The target is a DUF6415 family natural product biosynthesis protein from Streptomyces.

Target sequence: MTVLVQAHPFQVVSEVDADPGLPIDTVVISESVSIILEPREILPSTALLDLWMSWLSGHFAVLLPSLAAPSSRPPESTDDQLIVGTVDFVRRALERGLPEEAEAAYVQLQELARTCRFLLGLANDVLHGNR

Starting binder sequence: MSRRERSRRRLRRELRRVIELADQLYNDSVIYDVIYRRLRRMAEEDGDEQAAKWARSLRRAYEKGDPDYLLETMKAILRAAS

Modelled complex:
Amino acid sequence: MTVLVQAHPFQVVSEVDADPGLPIDTVVISESVSIILEPREILPSTALLDLWMSWLSGHFAVLLPSLAAPSSRPPESTDDQLIVGTVDFVRRALERGLPEEAEAAYVQLQELARTCRFLLGLANDVLHGNR
Amino acid sequence: MSRRERSRRRLRRELRRVIELADQLYNDSVIYDVIYRRLRRMAEEDGDEQAAKWARSLRRAYEKGDPDYLLETMKAILRAAS
Repeated sequence: MTVLVQAHPFQVVSEVDADPGLPIDTVVISESVSIILEPREILPSTALLDLWMSWLSGHFAVLLPSLAAPSSRPPESTDDQLIVGTVDFVRRALERGLPEEAEAAYVQLQELARTCRFLLGLANDVLHGNR
Repeated sequence: MSRRERSRRRLRRELRRVIELADQLYNDSVIYDVIYRRLRRMAEEDGDEQAAKWARSLRRAYEKGDPDYLLETMKAILRAAS
């Protein structure tokens, strides 16, 4: 009888919903982030903010499966704790949607864009970490 | 090695990793939470009064909303724990 007390080292779990036939296009994701984070003196329109949210939502849909290993185990390493916390932050933000006030919505989009950039870096490491 | 020394080693390892990734991760709440929870466990489980002081300093830094200040506070804690 084996007690499942010890968690295995973190591994990228091959999720059936990962995009194995679609590479992560770092150029497209990086461009979206750059556009959103471009310094501006005028608050973007609500329509533009909604468009940017749709961009980031799509990018997260590609990135999160490669990073969010399904886990019934508590995260043990620092990187796992950061990944779990960041993935959870993103999911909550997507579920809430943007604030109705445009200035707050823009601030949240900027935060999400920086988060997307961070996750893109981790996704590249996961995809090429054994190479 | 004592429990306190082992926990201090873990804290240093976690701080180094968070500091290394800070420029990539612009999410203060996530990096703060990882380190704050570690410090609170050290204070509560190991009786480490210095960790309790570090936890208060980190929380004050986080509440200012200045990412550079939070990062500098983490670096200061790492130096003090080394």

All structures and binding outcomes described here are computed predictions, not measurements.

The first variant changes the binder's glutamate 14 to tyrosine and leucine 25 to arginine, both in helix 1. Glu14 grazes target Thr78 and Gln81, while Leu25 rests against target Phe118. The variant ranks lower than its parent, the starting design, and cannot be docked reliably. A charge may be a poor substitute for a hydrophobic contact, but neither change is tested alone.

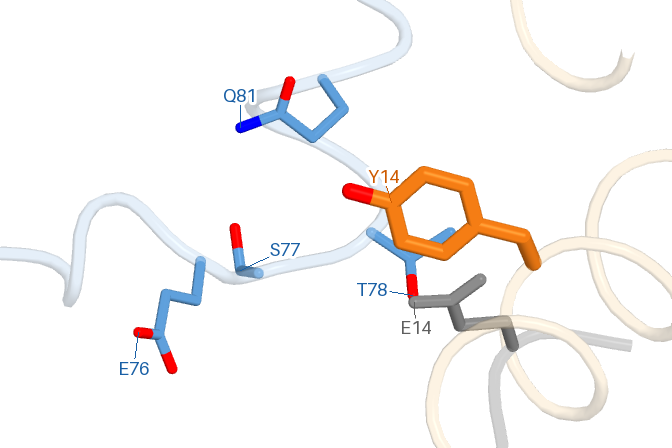
Glutamate 14 to tyrosine near target Thr78 and Gln81, with the old side chain gray, the new one orange and target residues blue. These views use one predicted model apiece and draw its polar contacts as dashes; the text goes by what most predictions agree on, which may be fewer bonds.

In helix 2, valine 30 to alanine trims a side chain lying against target Leu82 and Gly85. Predicted affinity decreases sharply, and the binder's placement becomes uncertain. Glycine has no side chain, so valine's two methyl groups probably fill a hollow that alanine cannot.

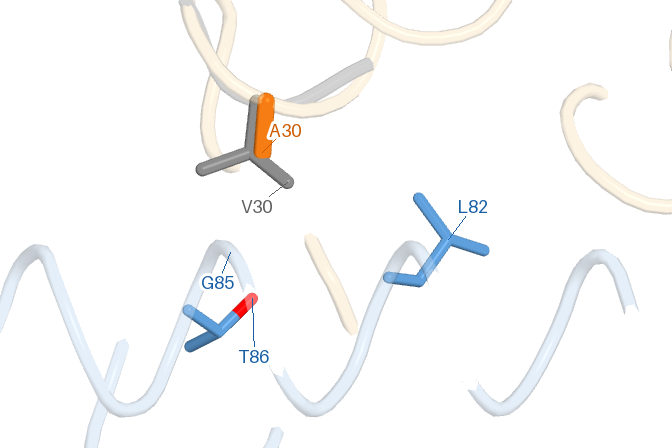
Valine 30 to alanine, overlaid on the parent's pose, with target Leu82, Gly85 and Thr86.

One turn along, valine 34 to tyrosine enlarges a residue touching target Gln81 and Leu82. The change is predicted to be beneficial, and this variant becomes the parent. The ring keeps both neighbors and reaches target Thr78, so broader coverage may explain the gain. Elsewhere, binder Ser29 meets target Phe89, while binder Val30 leaves target Leu82.

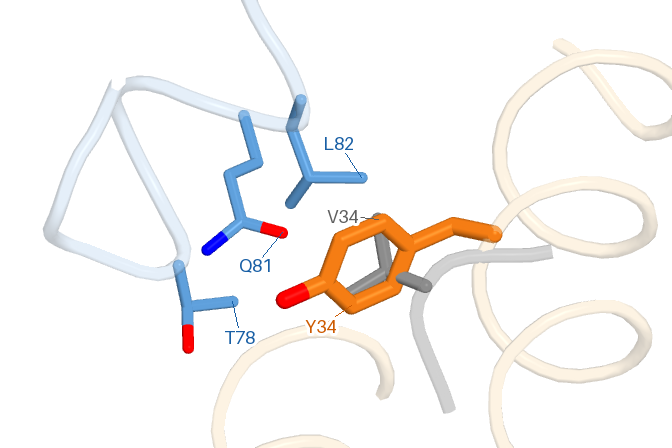
Valine 34 to tyrosine beside target Thr78, Gln81 and Leu82.

The next variant combines leucine 21 to asparagine, leucine 25 to tryptophan and, in the loop after helix 1, tyrosine 26 to tryptophan. Leu21 brushes target Asp79 and Leu82, Leu25 contacts target Phe118, and Tyr26 lies against target Arg114. It ranks far worse, with no dependable binding mode. Two bulky rings may crowd the interface, or asparagine may be too polar.

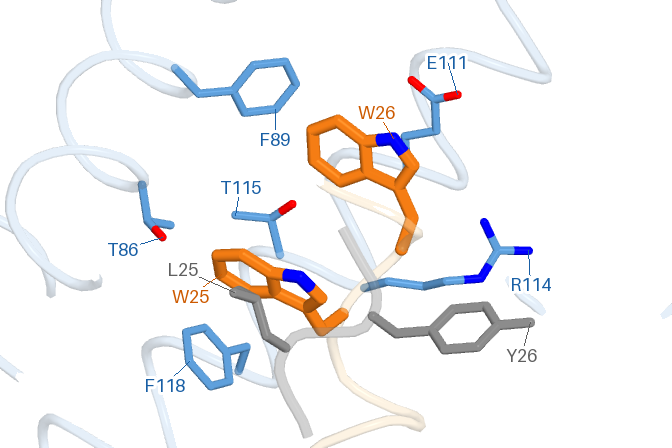
Leucine 25 and tyrosine 26 to tryptophan, with target Phe89, Arg114 and Phe118.

Glutamate 14 to aspartate and leucine 25 to valine shorten residues that skim target Thr78 and press on target Phe118, respectively. The predicted effect is strongly negative. Asp14 hydrogen-bonds to Thr78, but the binder shifts and Val25 lands on target Arg114. Binder Gln24, Tyr26 and Ser29 lose their packing partners, which likely outweighs the new bond.

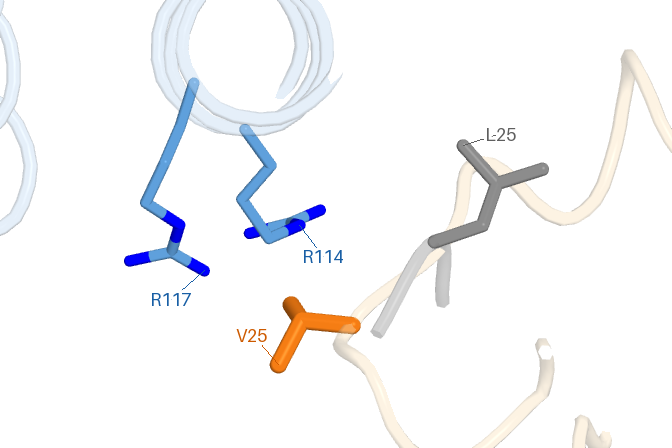
Leucine 25 to valine near target Arg114 and Arg117, with the parent overlaid on the new pose.

Arginine 17 to glutamate, valine 30 to aspartate and tyrosine 34 to alanine come together. Arg17, in helix 1, forms a salt bridge with target Asp79; Val30 covers target Gly85, Thr86 and Phe89; Tyr34 spans target Thr78, Gln81 and Leu82. The variant ranks lower. It docks differently, and none of the new residues holds a contact. Charge repulsion and lost hydrophobic packing are both plausible causes.

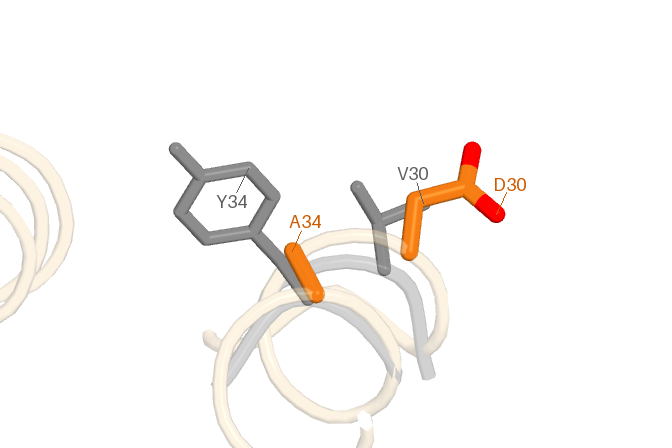
Valine 30 to aspartate and tyrosine 34 to alanine, with the parent overlaid on the new pose and no target residue near enough to draw.

Pairing valine 30 to aspartate with tyrosine 34 to valine alters the same helix 2 contacts, around target Gly85 and Leu82. Predicted affinity decreases greatly, and no convincing complex emerges. Since the starting design accommodates Val34, the likelier cause is the cost of burying aspartate's charge.

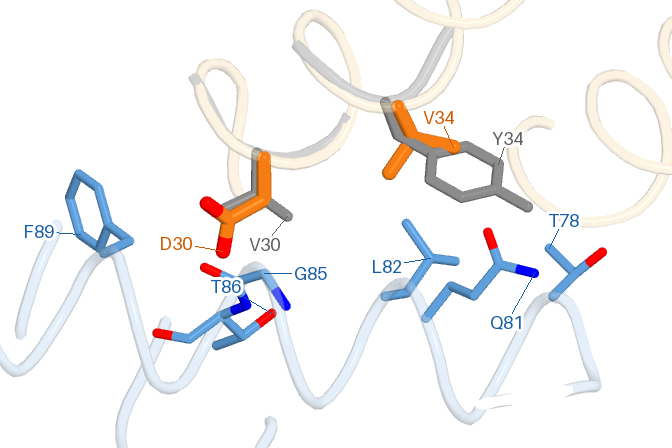
Valine 30 to aspartate and tyrosine 34 to valine on the parent's pose, with target Leu82, Gly85 and Phe89.

Tyrosine 26 to glycine, made alone, removes the loop ring that leans on target Arg114. This is predicted to be highly deleterious, leaving the binder without a well-defined position. In this parent, the loop may need the ring's contact or tolerate extra flexibility poorly.

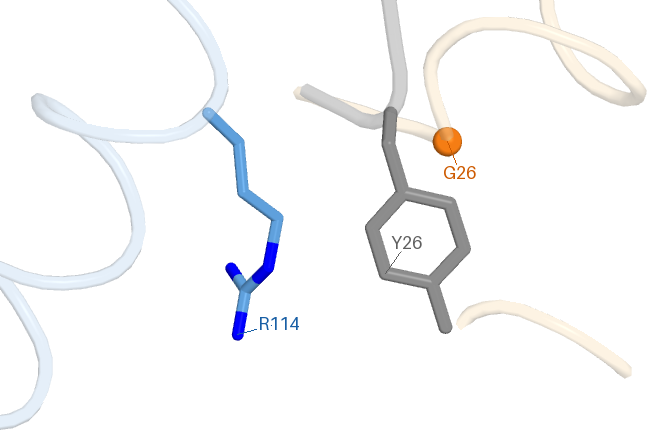
Tyrosine 26 to glycine on the parent's pose, with target Arg114.

Next come arginine 17 to methionine, glutamine 24 to methionine and asparagine 27 to glycine. Arg17 pairs with target Asp79, and Gln24 touches target Phe118. In the loop, Asn27 sits against target Phe89 and Glu111 and hydrogen-bonds to target Thr115. The variant ranks much lower and has no reliable pose, perhaps because two polar anchors disappear together.

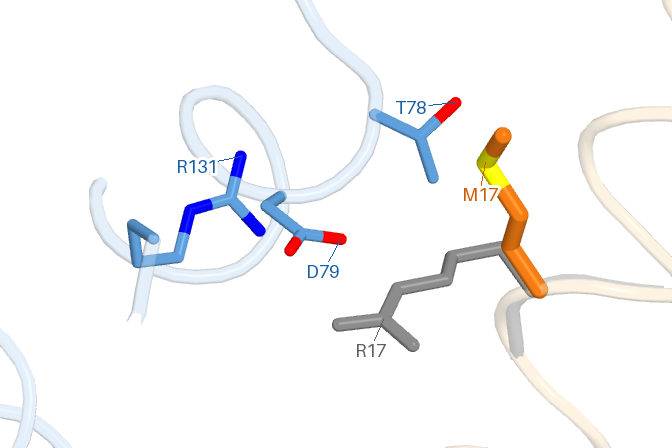
Arginine 17 to methionine on the parent's pose, with target Thr78, Asp79 and Arg131.

Arginine 17 to tyrosine, glutamine 24 to tryptophan and tyrosine 34 to histidine replace partners of target Asp79, Phe118 and Leu82, respectively. The predicted effect is large and negative, and the docking is unresolved. Tyrosine cannot preserve the salt bridge, though the other rings may also fit badly.

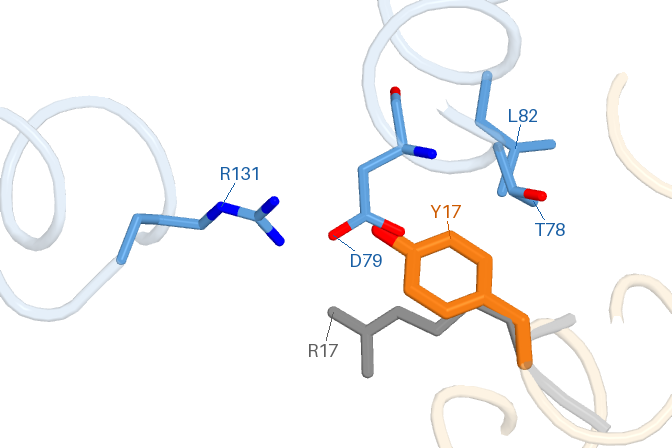
Arginine 17 to tyrosine on the parent's pose, with target Thr78, Asp79 and Leu82.

Glutamine 24 to methionine and asparagine 27 to isoleucine put hydrophobic groups in place of the amides beside target Phe118 and Thr115. The pair ranks worse. Met24 makes no lasting contact, Ile27 only grazes target Thr86 and Thr115, and binder Ser29 leaves target Phe89. Isoleucine's side chain cannot hydrogen-bond, which probably contributes.

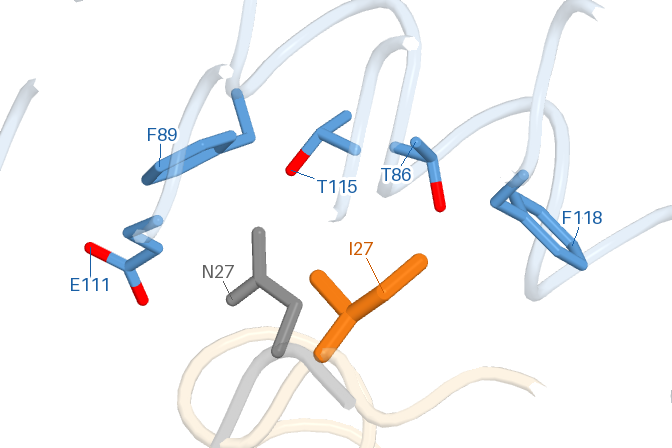
Asparagine 27 to isoleucine among target Thr86, Phe89, Glu111 and Thr115.

Leucine 25 to alanine shrinks a partner of target Phe118, while aspartate 28 to leucine replaces a helix 2 residue that just reaches target Glu111. Predicted affinity decreases steeply. Binder Tyr34 gains a hydrogen bond to target Gln81, but binder positions 24, 25, 26 and 29 lose their packing. Alanine may be too short for Phe118, and Leu28 adds no new contact.

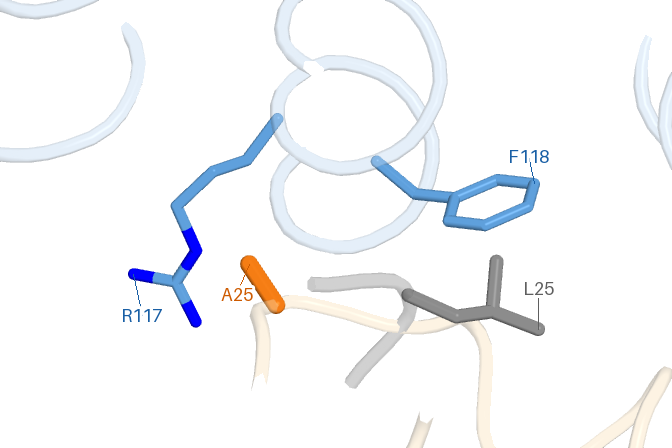
Leucine 25 to alanine near target Arg117 and Phe118, with the parent overlaid on the new pose.

Aspartate 28 to alanine and tyrosine 34 to alanine cut back a faint contact with target Glu111 and a broad one around target Leu82. The result ranks far lower. Ala34 scarcely reaches the target, and binder Gln24, Asn27 and Val30 each lose an interaction. Removing bulk from helix 2 may loosen the whole interface.

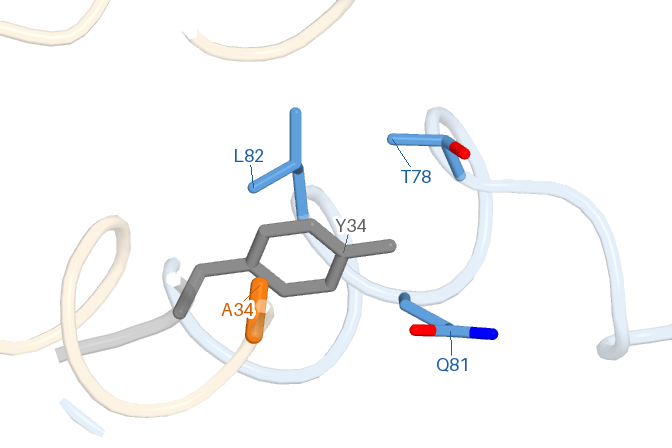
Tyrosine 34 to alanine beside target Thr78, Gln81 and Leu82.

Leucine 25 to glycine and serine 29 to glycine delete side chains touching target Phe118 and Phe89. Together they are predicted to be deleterious. The binder shifts: the Gly25 backbone hydrogen-bonds to target Arg117, and Tyr26 moves from target Arg114 to Phe118. These contacts apparently fall short of replacing the lost packing.

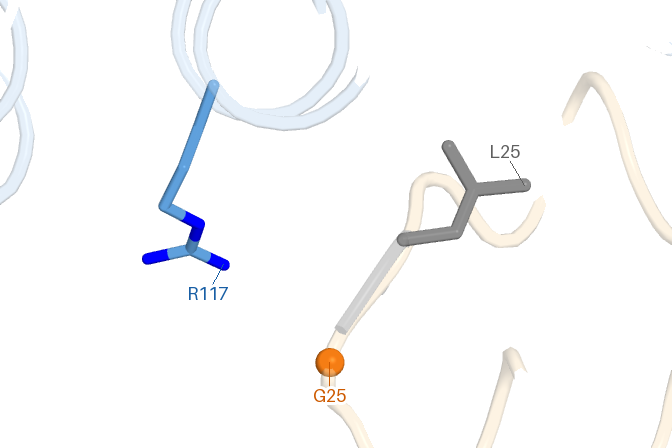
Leucine 25 to glycine near target Arg117, with the parent overlaid on the new pose.

Another variant makes leucine 25 to isoleucine, serine 29 to glycine and lysine 75 to glutamate. The first two positions face target Phe118 and Phe89; Lys75, in helix 4, has no stable target partner. It ranks worse. Ile25 reaches target Leu82 as well as Phe118, but Gly29 loses contact and binder Asn27 loses its bond to target Thr115, suggesting a disturbed loop.

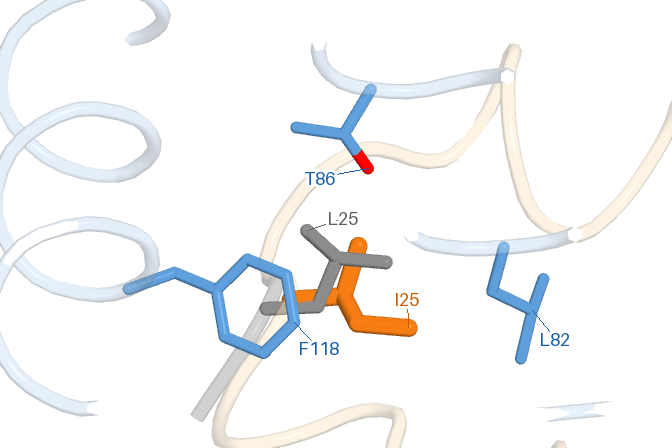
Leucine 25 to isoleucine with target Leu82, Thr86 and Phe118.

Glutamate 14 to aspartate, leucine 25 to valine and tyrosine 26 to glycine now appear together, at positions beside target Thr78, Phe118 and Arg114. Predicted affinity increases, and all three pass into the new parent. Asp14 hydrogen-bonds to Thr78, Val25 stays on Phe118, and the Gly26 backbone hydrogen-bonds to Arg114. Both the glycine alone and the other two without it rank far lower, so the effects are not additive. Glycine may let the loop adopt a shape that suits valine, but not leucine, next door.

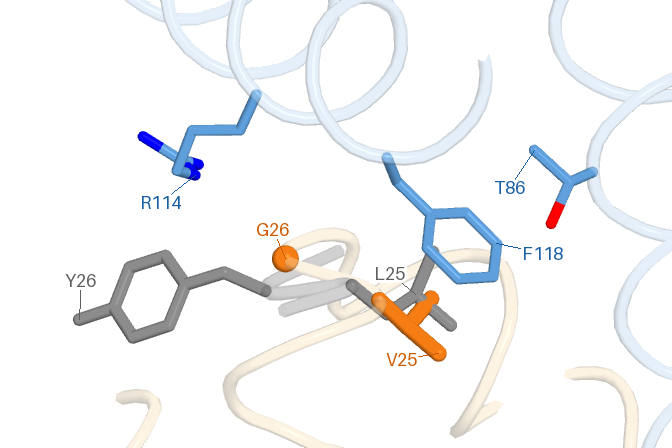
Leucine 25 to valine and tyrosine 26 to glycine, with target Thr86, Arg114 and Phe118.

In helix 1, arginine 13 to histidine and valine 18 to leucine alter a light contact with target Thr78 and a close one with target Leu82. The variant ranks much worse and cannot be placed with confidence. Leucine may overfill the space, although histidine could share the responsibility.

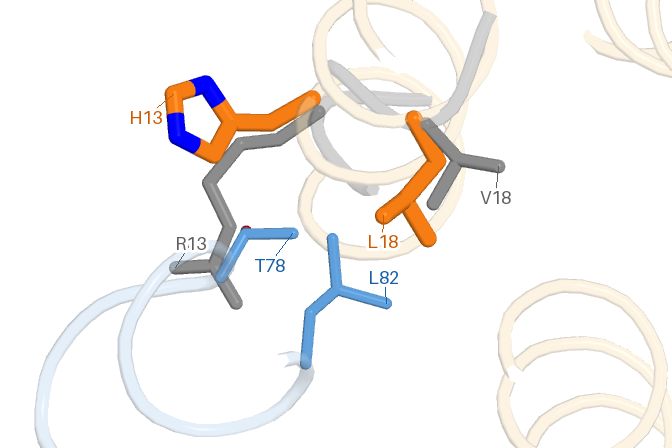
Valine 18 to leucine and arginine 13 to histidine on the parent's pose, with target Thr78 and Leu82.

Serine 29 to histidine accompanies tyrosine 34 to valine. In this parent, Ser29 touches target Phe89 and hydrogen-bonds to target Glu111, while Tyr34 covers target Thr78, Gln81 and Leu82 and hydrogen-bonds to Gln81. The predicted effect is positive, and both changes are kept. His29 lies against Phe89, Val34 retains Gln81 and Leu82, and binder Val25 and Val30 now reach Leu82 too. Closer hydrophobic packing may outweigh the lost hydrogen bonds, but neither change can be credited alone.

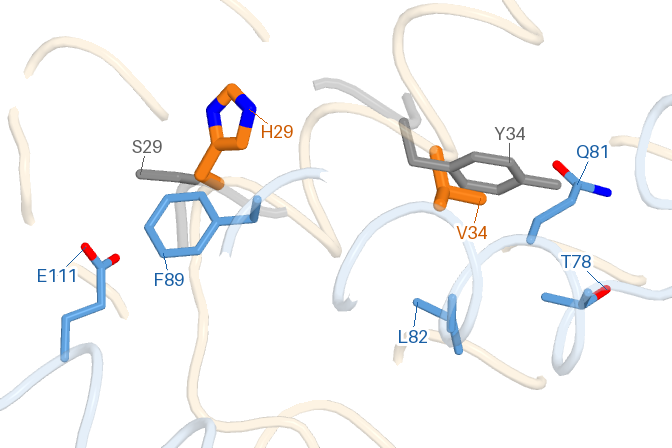
Tyrosine 34 to valine and serine 29 to histidine, with target Gln81, Leu82, Phe89 and Glu111.

Asparagine 27 to histidine replaces the loop amide nestled among target Phe89, Glu111 and Thr115. The change is predicted to be strongly deleterious. His27 hydrogen-bonds to Glu111 instead of Thr115, binder Gln24 leaves target Phe118, and binder Val30 leaves target Thr86 and Phe89. The larger ring probably pries neighboring contacts apart.

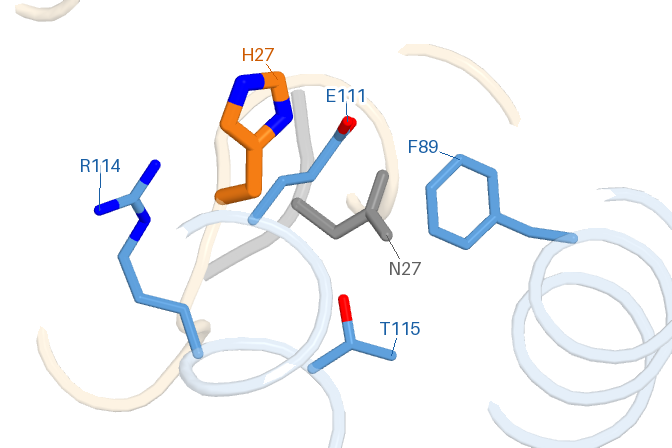
Asparagine 27 to histidine among target Phe89, Glu111, Arg114 and Thr115.

The best design overall carries glutamate 14 to aspartate, leucine 25 to valine, tyrosine 26 to glycine and serine 29 to histidine, with position 34 back at valine. It ranks far higher than the start, and its interface is predicted with confidence.

Final binder sequence: MSRRERSRRRLRRDLRRVIELADQVGNDHVIYDVIYRRLRRMAEEDGDEQAAKWARSLRRAYEKGDPDYLLETMKAILRAAS

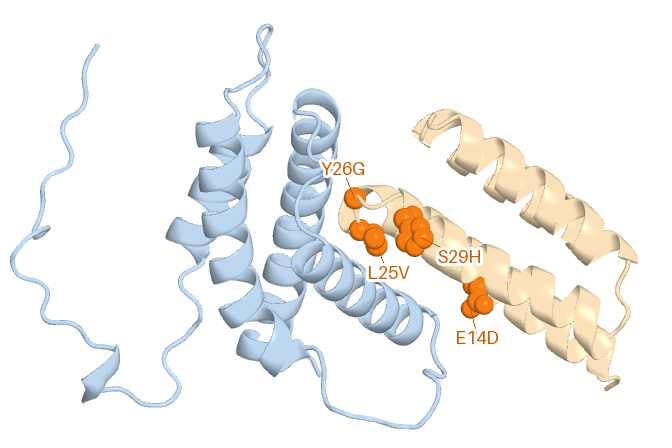
The final complex, with the target pale blue, the binder pale orange and side chains that differ from the start as orange spheres.

Against this target, the predictions favor compact hydrophobic side chains around target Leu82, supplied by binder Val18, Leu21, Val25, Val30 and Val34. Val30 also covers target Gly85, Thr86 and Phe89. Binder His29 adds a ring against Phe89, while binder Gln24 and Val25 cover target Phe118.

Polar anchors flank this patch. At one end, binder Arg17 pairs with target Asp79, and binder Asp14 and Arg13 hydrogen-bond to target Thr78 and the backbone of target Glu76. At the other, the small amide of binder Asn27 bonds to target Thr115, and the binder's Gly26 backbone to target Arg114. That glycine is favored only alongside Asp14 and Val25.

The predictions argue most directly against shrinking binder Val30 or replacing binder Asn27 with histidine. Combined changes also suggest avoiding a charge at binder position 30, alanine at 34, very small, bulky or charged residues at 25, and loss of the Arg17 salt bridge.